Swapping side chains in an antibody against an archaeal TNase-like protein

An arginine on one of the target's helices stands out at this site, with all three heavy-chain CDRs of the starting antibody gathered around it. The target is a TNase-like domain-containing protein from Archaea, possibly just one domain of it. Every structure and binding effect described here is a computational prediction, not a measurement.

Target sequence: MDGDTIVISDERVRLVGIDTPELHPTPEPGALEAKQFVEELCFGKEVGLDVDDLEPKDKYGRTLAIVYVNMDNSWVNLNAELLRVGLAEILYIPPSEFNPYRWLESEN

Starting antibody Fv: VH: QVQLVQSGAEVKKPGASVKVSCKASGYSFTRLLMHWVRQAPGQRLEWMGWIDSNSVLKKYSQKFQGRVTITRDTSASTAYMELSSLRSEDTAVYYCAGAETGKRFSYALDYWGQGTLVTVSS VL: DIQMTQSPSTLSASVGDRVTITCRASQSIYTQLAWYQQKPGKAPKLLIYDATSLQSGVPSRFSGSGSGTEFTLTISSLQPDDFATYYCQQGNILSITFGQGTKVEIK

This is the structural model for those sequences.
Amino acid sequence: MDGDTIVISDERVRLVGIDTPELHPTPEPGALEAKQFVEELCFGKEVGLDVDDLEPKDKYGRTLAIVYVNMDNSWVNLNAELLRVGLAEILYIPPSEFNPYRWLESEN
Amino acid sequence: QVQLVQSGAEVKKPGASVKVSCKASGYSFTRLLMHWVRQAPGQRLEWMGWIDSNSVLKKYSQKFQGRVTITRDTSASTAYMELSSLRSEDTAVYYCAGAETGKRFSYALDYWGQGTLVTVSS
Amino acid sequence: DIQMTQSPSTLSASVGDRVTITCRASQSIYTQLAWYQQKPGKAPKLLIYDATSLQSGVPSRFSGSGSGTEFTLTISSLQPDDFATYYCQQGNILSITFGQGTKVEIK
């Protein structure tokens, strides 16, 4: 999959609120890095989904969610981290319960 | 604008560990990815890793995996780098360097600490 | 890892000269390249990011060009403050590498 679509237990999950560079037909700048970043964070880790209650699936049948990854007994918002490290851009498509602009504003 | 102030120089023996601190001011610490870069005398800059100052997420350079630990204390606006099992080859100036979060295509290191000389000698 | 090779390693020049430093990447890095200036005993200073964008506070005599695998830092008219070592840097968030440096010395 690419950096904003992953498969968890045979379910296709679209990382809500963000857009990563396209892998196909030829990788855009950052596409391989975004894919590798997601793979490294998620491999062998406990993950959780917070499905978008206002729009649970997109038109392609992918589950729209925040993906949380457990690292060192802390849950990391993967969608937010991709934005923060510069591997994704905001893609806000209403309706959605999640506001990706807040992920760039620092939690403190 | 952003100021990064590092702890003072250290002298260590082989096999010991060193922990260098980097305190940020003049900007929100949580808006930075904090990198660590070292430079041995007469050598090029060498990237060691980073931590997102607002999470536990970090990445280490392959060369330092297993010996480096990068942490942060958000309430103190401070990042830390600890290097263990020191050898004489680890003698270098260690810099913290901050990159603003959320900047796509710009992985440049905007802000630099003054550097911390770590000398490893027997 | 992407290898970054700078040329020349050392450059002798006079005040007023046009100075050009080249950085070559072992594979395409698009425009993901930065240039730094470092003086002895000081931290590096960011000059150019995203290959061509001038960092705030950096004199306009500095300019960057290139994309893909070959990049150039140019100083249009060398000033006394410009005698230093210059480094290129490529990086994505997964791995950052620096060139070996180009020392610009007084002729």

Antibody residues and swaps are marked HC (heavy chain) or LC (light chain) and numbered sequentially along each chain; unmarked residues are the target's. That arginine, Arg84, forms a salt bridge with HC Asp52 and hydrogen bonds with the backbones of HC Thr30 and HC Gly102. Each mutant is built from the incumbent, the best design so far, and compared with it.

1. HC L57R and LC L94H replace two leucines, the first lying against Phe37, Leu41, Met71 and Glu81, the second against Gln36 and Phe37. From what the model says, the pair likely diminishes binding severely, so the starting design stays. No reliable pose emerges. Polar groups probably suit the greasy surface around Phe37 poorly, though either swap could be responsible.

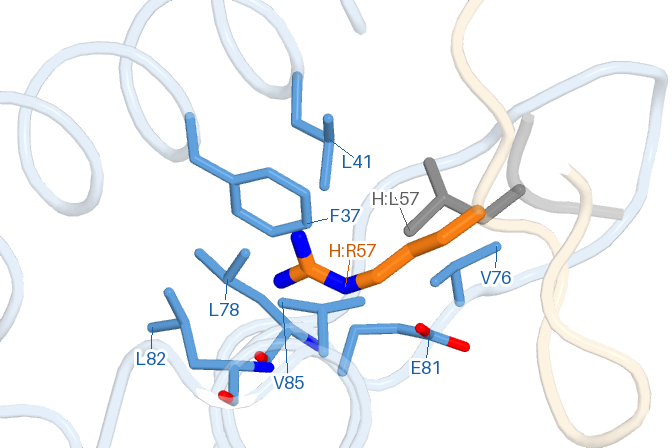
HC L57R, laid onto the incumbent's pose near Phe37, Leu41 and Glu81, with the old side chain gray, the new one orange and target residues blue. These views use one predicted model apiece and draw its polar contacts as dashes; only those that persist from model to model count as bonds in the text.

2. HC R31S removes an arginine with no steady partner, and HC G102Y adds a ring where glycine bonds to the Arg84 backbone. Next to the incumbent, this mutant is predicted to bind about equally well, and it is not kept. HC Ser31 grazes Arg84. The tyrosine preserves the backbone bond, rests on Leu83, Arg84 and Leu104, and hydrogen-bonds to Glu107. Those gains may be offset as HC Ser55 loses its bond to Glu81 and HC Trp50 leaves Val85.

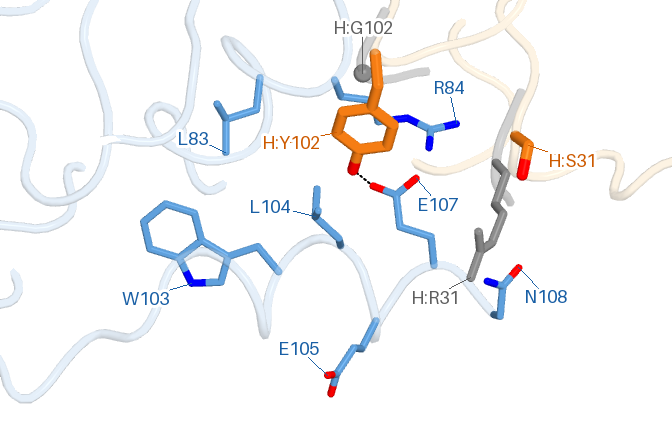
HC G102Y and HC R31S beside Leu83, Arg84, Leu104 and Glu107.

3. HC Y107F removes a hydroxyl bonded to the Gly86 backbone, while LC Q32W enlarges a residue with no steady contact. The mutant is the stronger predicted binder and becomes the incumbent. The phenylalanine settles on Gly86, the tryptophan covers Pro29, Gly30 and Glu33, and HC Phe105 reaches Gly30. Glycines leave backbone exposed for flat rings to lie on, which plausibly explains the gain, although the two swaps cannot be judged separately.

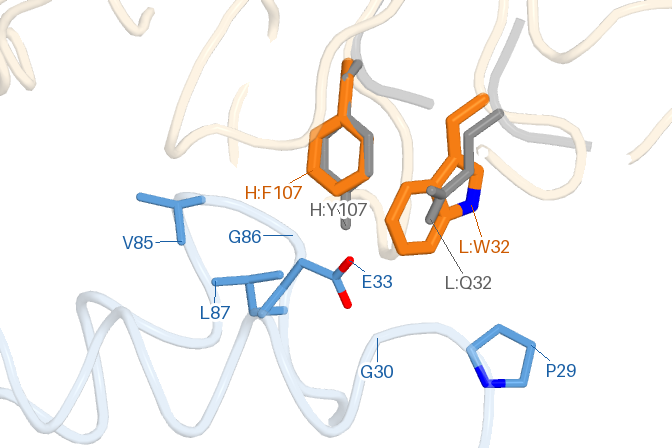
LC Q32W and HC Y107F with Pro29, Gly30, Glu33 and Gly86.

4. HC T30L alters a residue whose backbone bonds to Arg84, and LC I93S shrinks one resting on Val85 and Leu87. Predicted affinity is much lower, and the incumbent stays. The leucine retains the bond and reaches Glu107, but the serine only brushes Glu33, and HC Arg104 loses Glu89. Uncovering the hydrophobic Val85 and Leu87 pair is a likely cost, even with HC Phe105 moving onto Leu87.

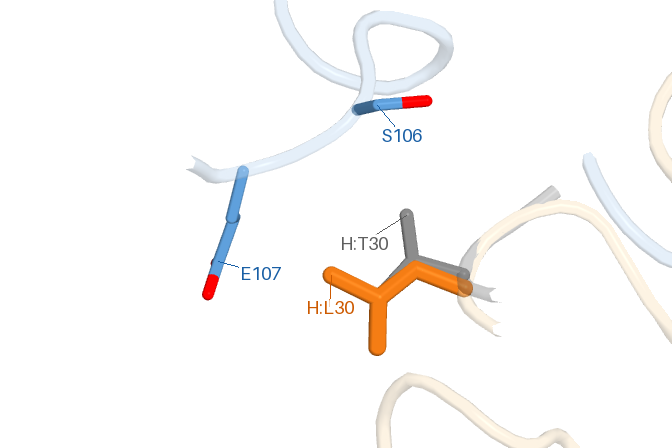
HC T30L near Ser106 and Glu107.

5. HC L57N changes the leucine against Phe37, Leu41, Met71 and Glu81, and LC Y30W enlarges the ring on Pro29. Once both are introduced, the modelled interaction weakens sharply, so neither is kept. The tryptophan still sits on Pro29, whereas the asparagine trades all the leucine's packing for a hydrogen bond to Glu81. That looks a poor exchange in so nonpolar a pocket.

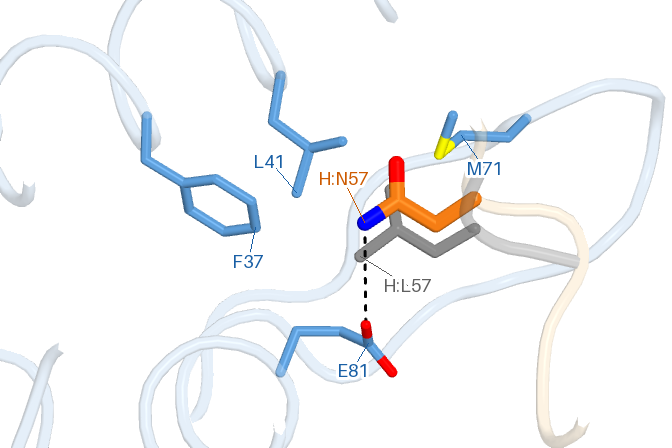
HC L57N among Phe37, Leu41, Met71 and Glu81.

6. HC R31P replaces an arginine that now hydrogen-bonds to Ser106, and HC S55N replaces the serine bonded to Glu81. The pair is predicted to be highly detrimental to binding and is dropped. Without a trustworthy pose the cause is uncertain: proline may distort CDR-H1, or asparagine may fit badly beside Glu81.

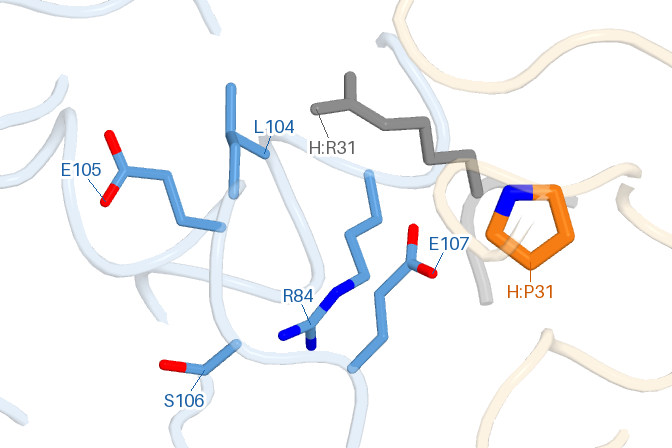
HC R31P near Arg84, Glu105, Ser106 and Glu107.

7. LC Y30L takes the ring off Pro29, and LC I93Y puts one in place of the isoleucine on Val85 and Leu87. According to the model, binding likely falls a long way, and the incumbent holds. The leucine still touches Pro29. The tyrosine turns toward Phe37 and Glu40, bonding to the Phe37 backbone, while HC Trp50 loses Phe37 and LC Leu94 loses Gln36. Its bulk seems to crowd out useful neighbors.

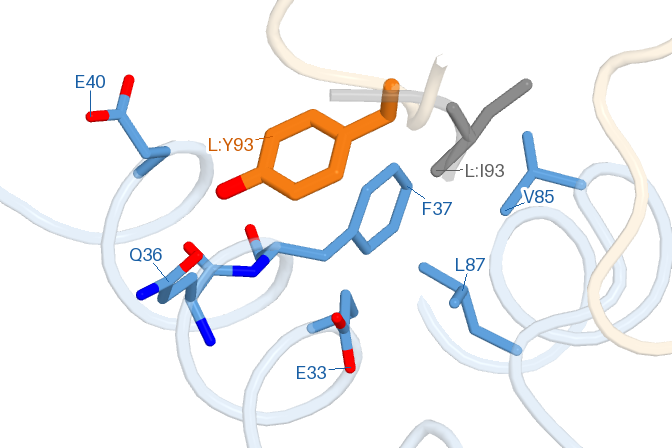
LC I93Y with Phe37, Glu40, Val85 and Leu87.

8. HC L32N changes a leucine that just grazes Arg84, and HC R104S removes the salt bridge to Glu89. This mutant is expected to bind far worse than the incumbent and is set aside. It has no dependable pose, so contacts cannot explain the result. The leucine may support its own loop, and the lost salt bridge need not be the cause.

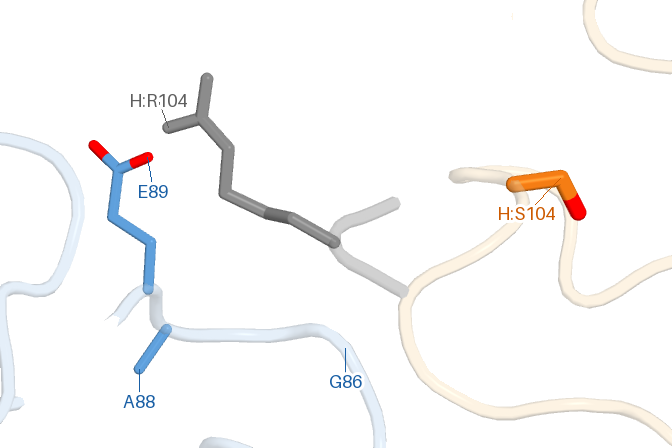
HC R104S, laid onto the incumbent's pose near Gly86, Ala88 and Glu89.

9. HC S28V changes a serine at the fringe of Ser106, and HC F107L replaces the ring on Gly86. The mutant is much the weaker binder in the model and is not kept. The valine remains peripheral, while the leucine leaves Gly86 and scarcely reaches Val85. A branched side chain probably cannot cover that backbone as a ring does.

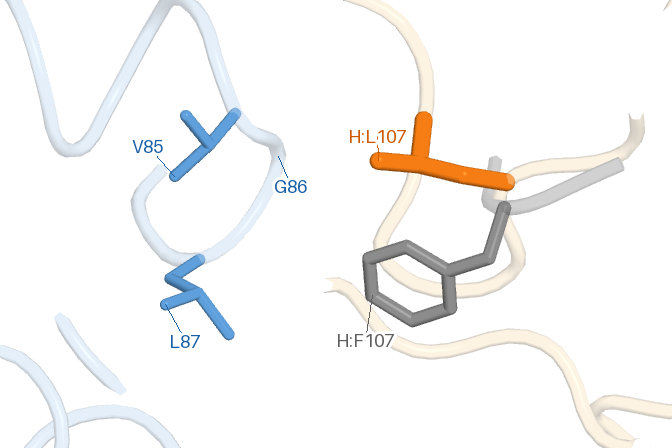
HC F107L beside Val85, Gly86 and Leu87.

10. HC R31K shortens the arginine bonded to Ser106, and LC W32R replaces the tryptophan over Pro29, Gly30 and Glu33. Computed affinity is far lower, leaving the incumbent in place. The lysine lies against Ser106 and the new arginine pairs with Glu33, but the ring's packing is gone, and LC Ile93 slips off Val85 and Leu87. An exposed salt bridge is apparently a poor substitute for that coverage.

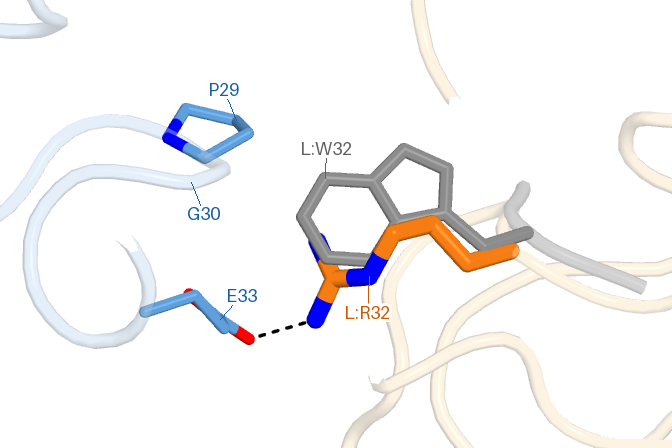
LC W32R with Pro29, Gly30 and Glu33.

11. HC L57M and HC F107M put methionines in place of the leucine in the Phe37 pocket and the ring on Gly86. The predicted interaction weakens, and both are discarded. HC Met57 keeps Leu41, Met71 and Glu81 and adds Val76, but loses Phe37; HC Met107 only skims Val85. Elsewhere HC Lys58 pairs with Asp72 and HC Arg104 releases Glu89. Staying hydrophobic may limit the damage, but shape seems to matter too.

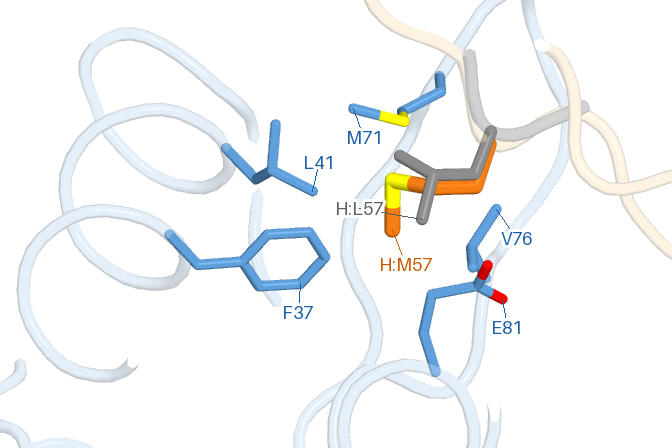
HC L57M among Phe37, Leu41, Met71, Val76 and Glu81.

12. HC N54D puts a charge on a residue lightly touching Arg84, while HC F107L again replaces the ring on Gly86. The combination is predicted to be very detrimental and is not adopted. The aspartate makes no salt bridge with Arg84, and the leucine has no steady contact. Loss of the ring is the suspect shared with mutants 9 and 11.

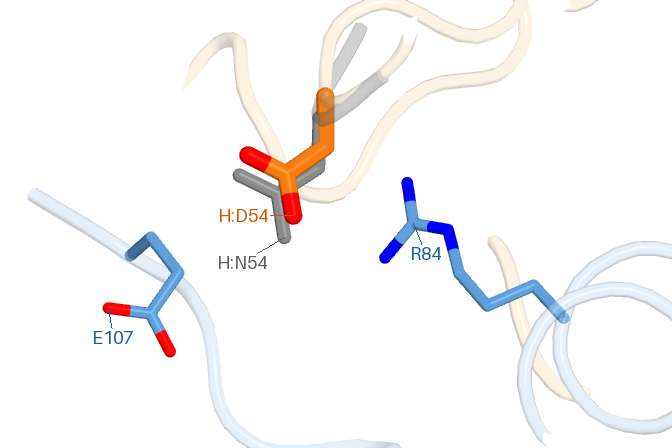
HC N54D near Arg84 and Glu107.

13. HC D52N neutralizes the aspartate that pairs with Arg84 but sits close to the like-charged Glu81. HC G102M extends the glycine bonded to the Arg84 backbone. The model says binding likely drops steeply, so the incumbent stays. The asparagine hydrogen-bonds to Glu81, and the methionine keeps the backbone bond while covering Leu83, Arg84 and Leu104. However, Arg84 loses both its salt bridge and its bond to HC Thr30, which probably outweighs any relief of repulsion.

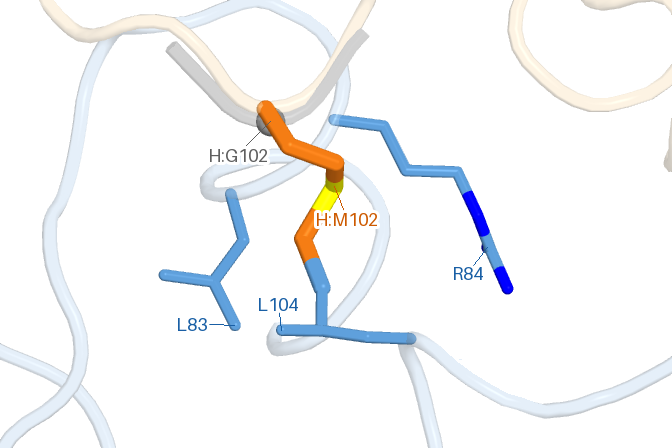
HC G102M beside Leu83, Arg84 and Leu104.

14. HC N54G removes the side chain grazing Arg84, and HC R104P replaces the arginine paired with Glu89. This mutant is predicted to bind better and takes over as incumbent. The glycine stays peripheral, and the proline rests on Glu89 without a salt bridge. HC Phe105 shifts from Gly30 onto Gly86 and Leu87, and HC Arg31 meets Glu105. Proline may brace CDR-H3 as the serine of mutant 8 could not, or glycine may ease the CDR-H2 turn.

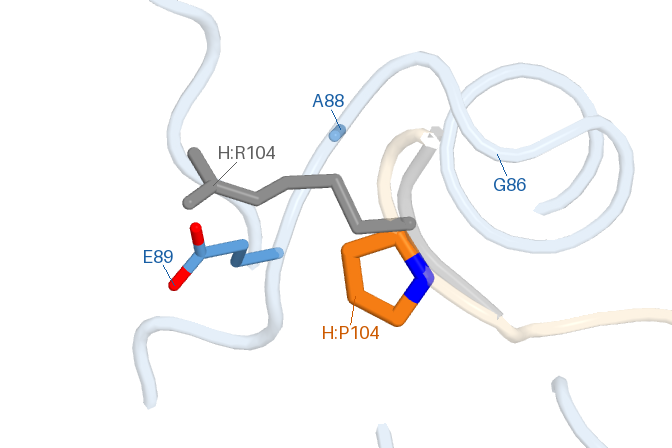
HC R104P near Gly86, Ala88 and Glu89.

15. HC R31S and HC G102Y return, with the arginine now salt-bridged to Glu105 and the glycine still bonded to Arg84. The mutant is the weaker predicted binder and is not kept. The tyrosine again contacts Leu83, Arg84, Leu104 and Glu107, but without hydrogen-bonding to Glu107, and the serine only brushes the surface. The pair probably costs more than in mutant 2 because the arginine now has a partner to lose.

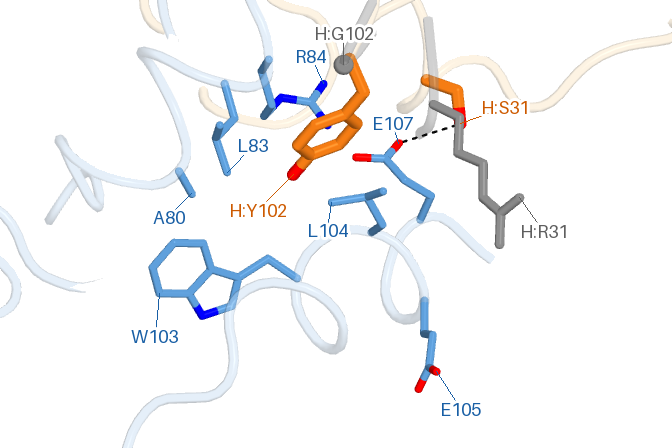
HC G102Y and HC R31S with Leu83, Arg84, Leu104, Glu105 and Glu107.

The best design is mutant 14, which carries HC N54G, HC R104P, HC Y107F and LC Q32W. It is predicted to bind far better than the start, with a confidently modelled interface.

Final antibody Fv: VH: QVQLVQSGAEVKKPGASVKVSCKASGYSFTRLLMHWVRQAPGQRLEWMGWIDSGSVLKKYSQKFQGRVTITRDTSASTAYMELSSLRSEDTAVYYCAGAETGKPFSFALDYWGQGTLVTVSS VL: DIQMTQSPSTLSASVGDRVTITCRASQSIYTWLAWYQQKPGKAPKLLIYDATSLQSGVPSRFSGSGSGTEFTLTISSLQPDDFATYYCQQGNILSITFGQGTKVEIK

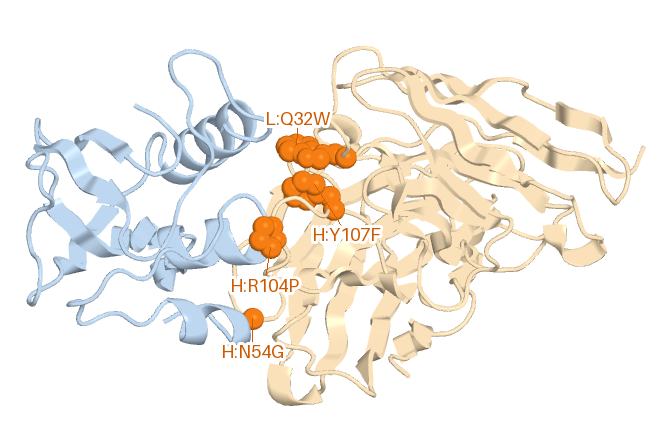
The final complex, with the target pale blue, the antibody pale orange and the changed side chains as orange spheres.

Since the swaps came in pairs, each position's preference is an inference. Around Arg84, the predictions favor an acid at HC 52, backbone bonds from HC 30 and HC 102, and a serine at HC 55 for nearby Glu81. The hydrophobic patch of Phe37, Leu41, Val85 and Leu87 suits HC Trp50, leucines at HC 57 and LC 94, and isoleucine at LC 93. The glycine-bearing loops favor rings: LC Trp32 over Gly30, and HC Phe105 and HC Phe107 over Gly86. At the rim, HC Arg31 and HC Lys59 pair with Glu105 and Glu40, while proline at HC 104 and glycine at HC 54 do well together.

The predictions argue against polar residues in the hydrophobic patch, a bulky ring at LC 93, nonaromatic residues at HC 107, and trading good packing for a lone hydrogen bond or salt bridge. Filling out HC 102 adds contacts, but no mutant that does so improves predicted binding.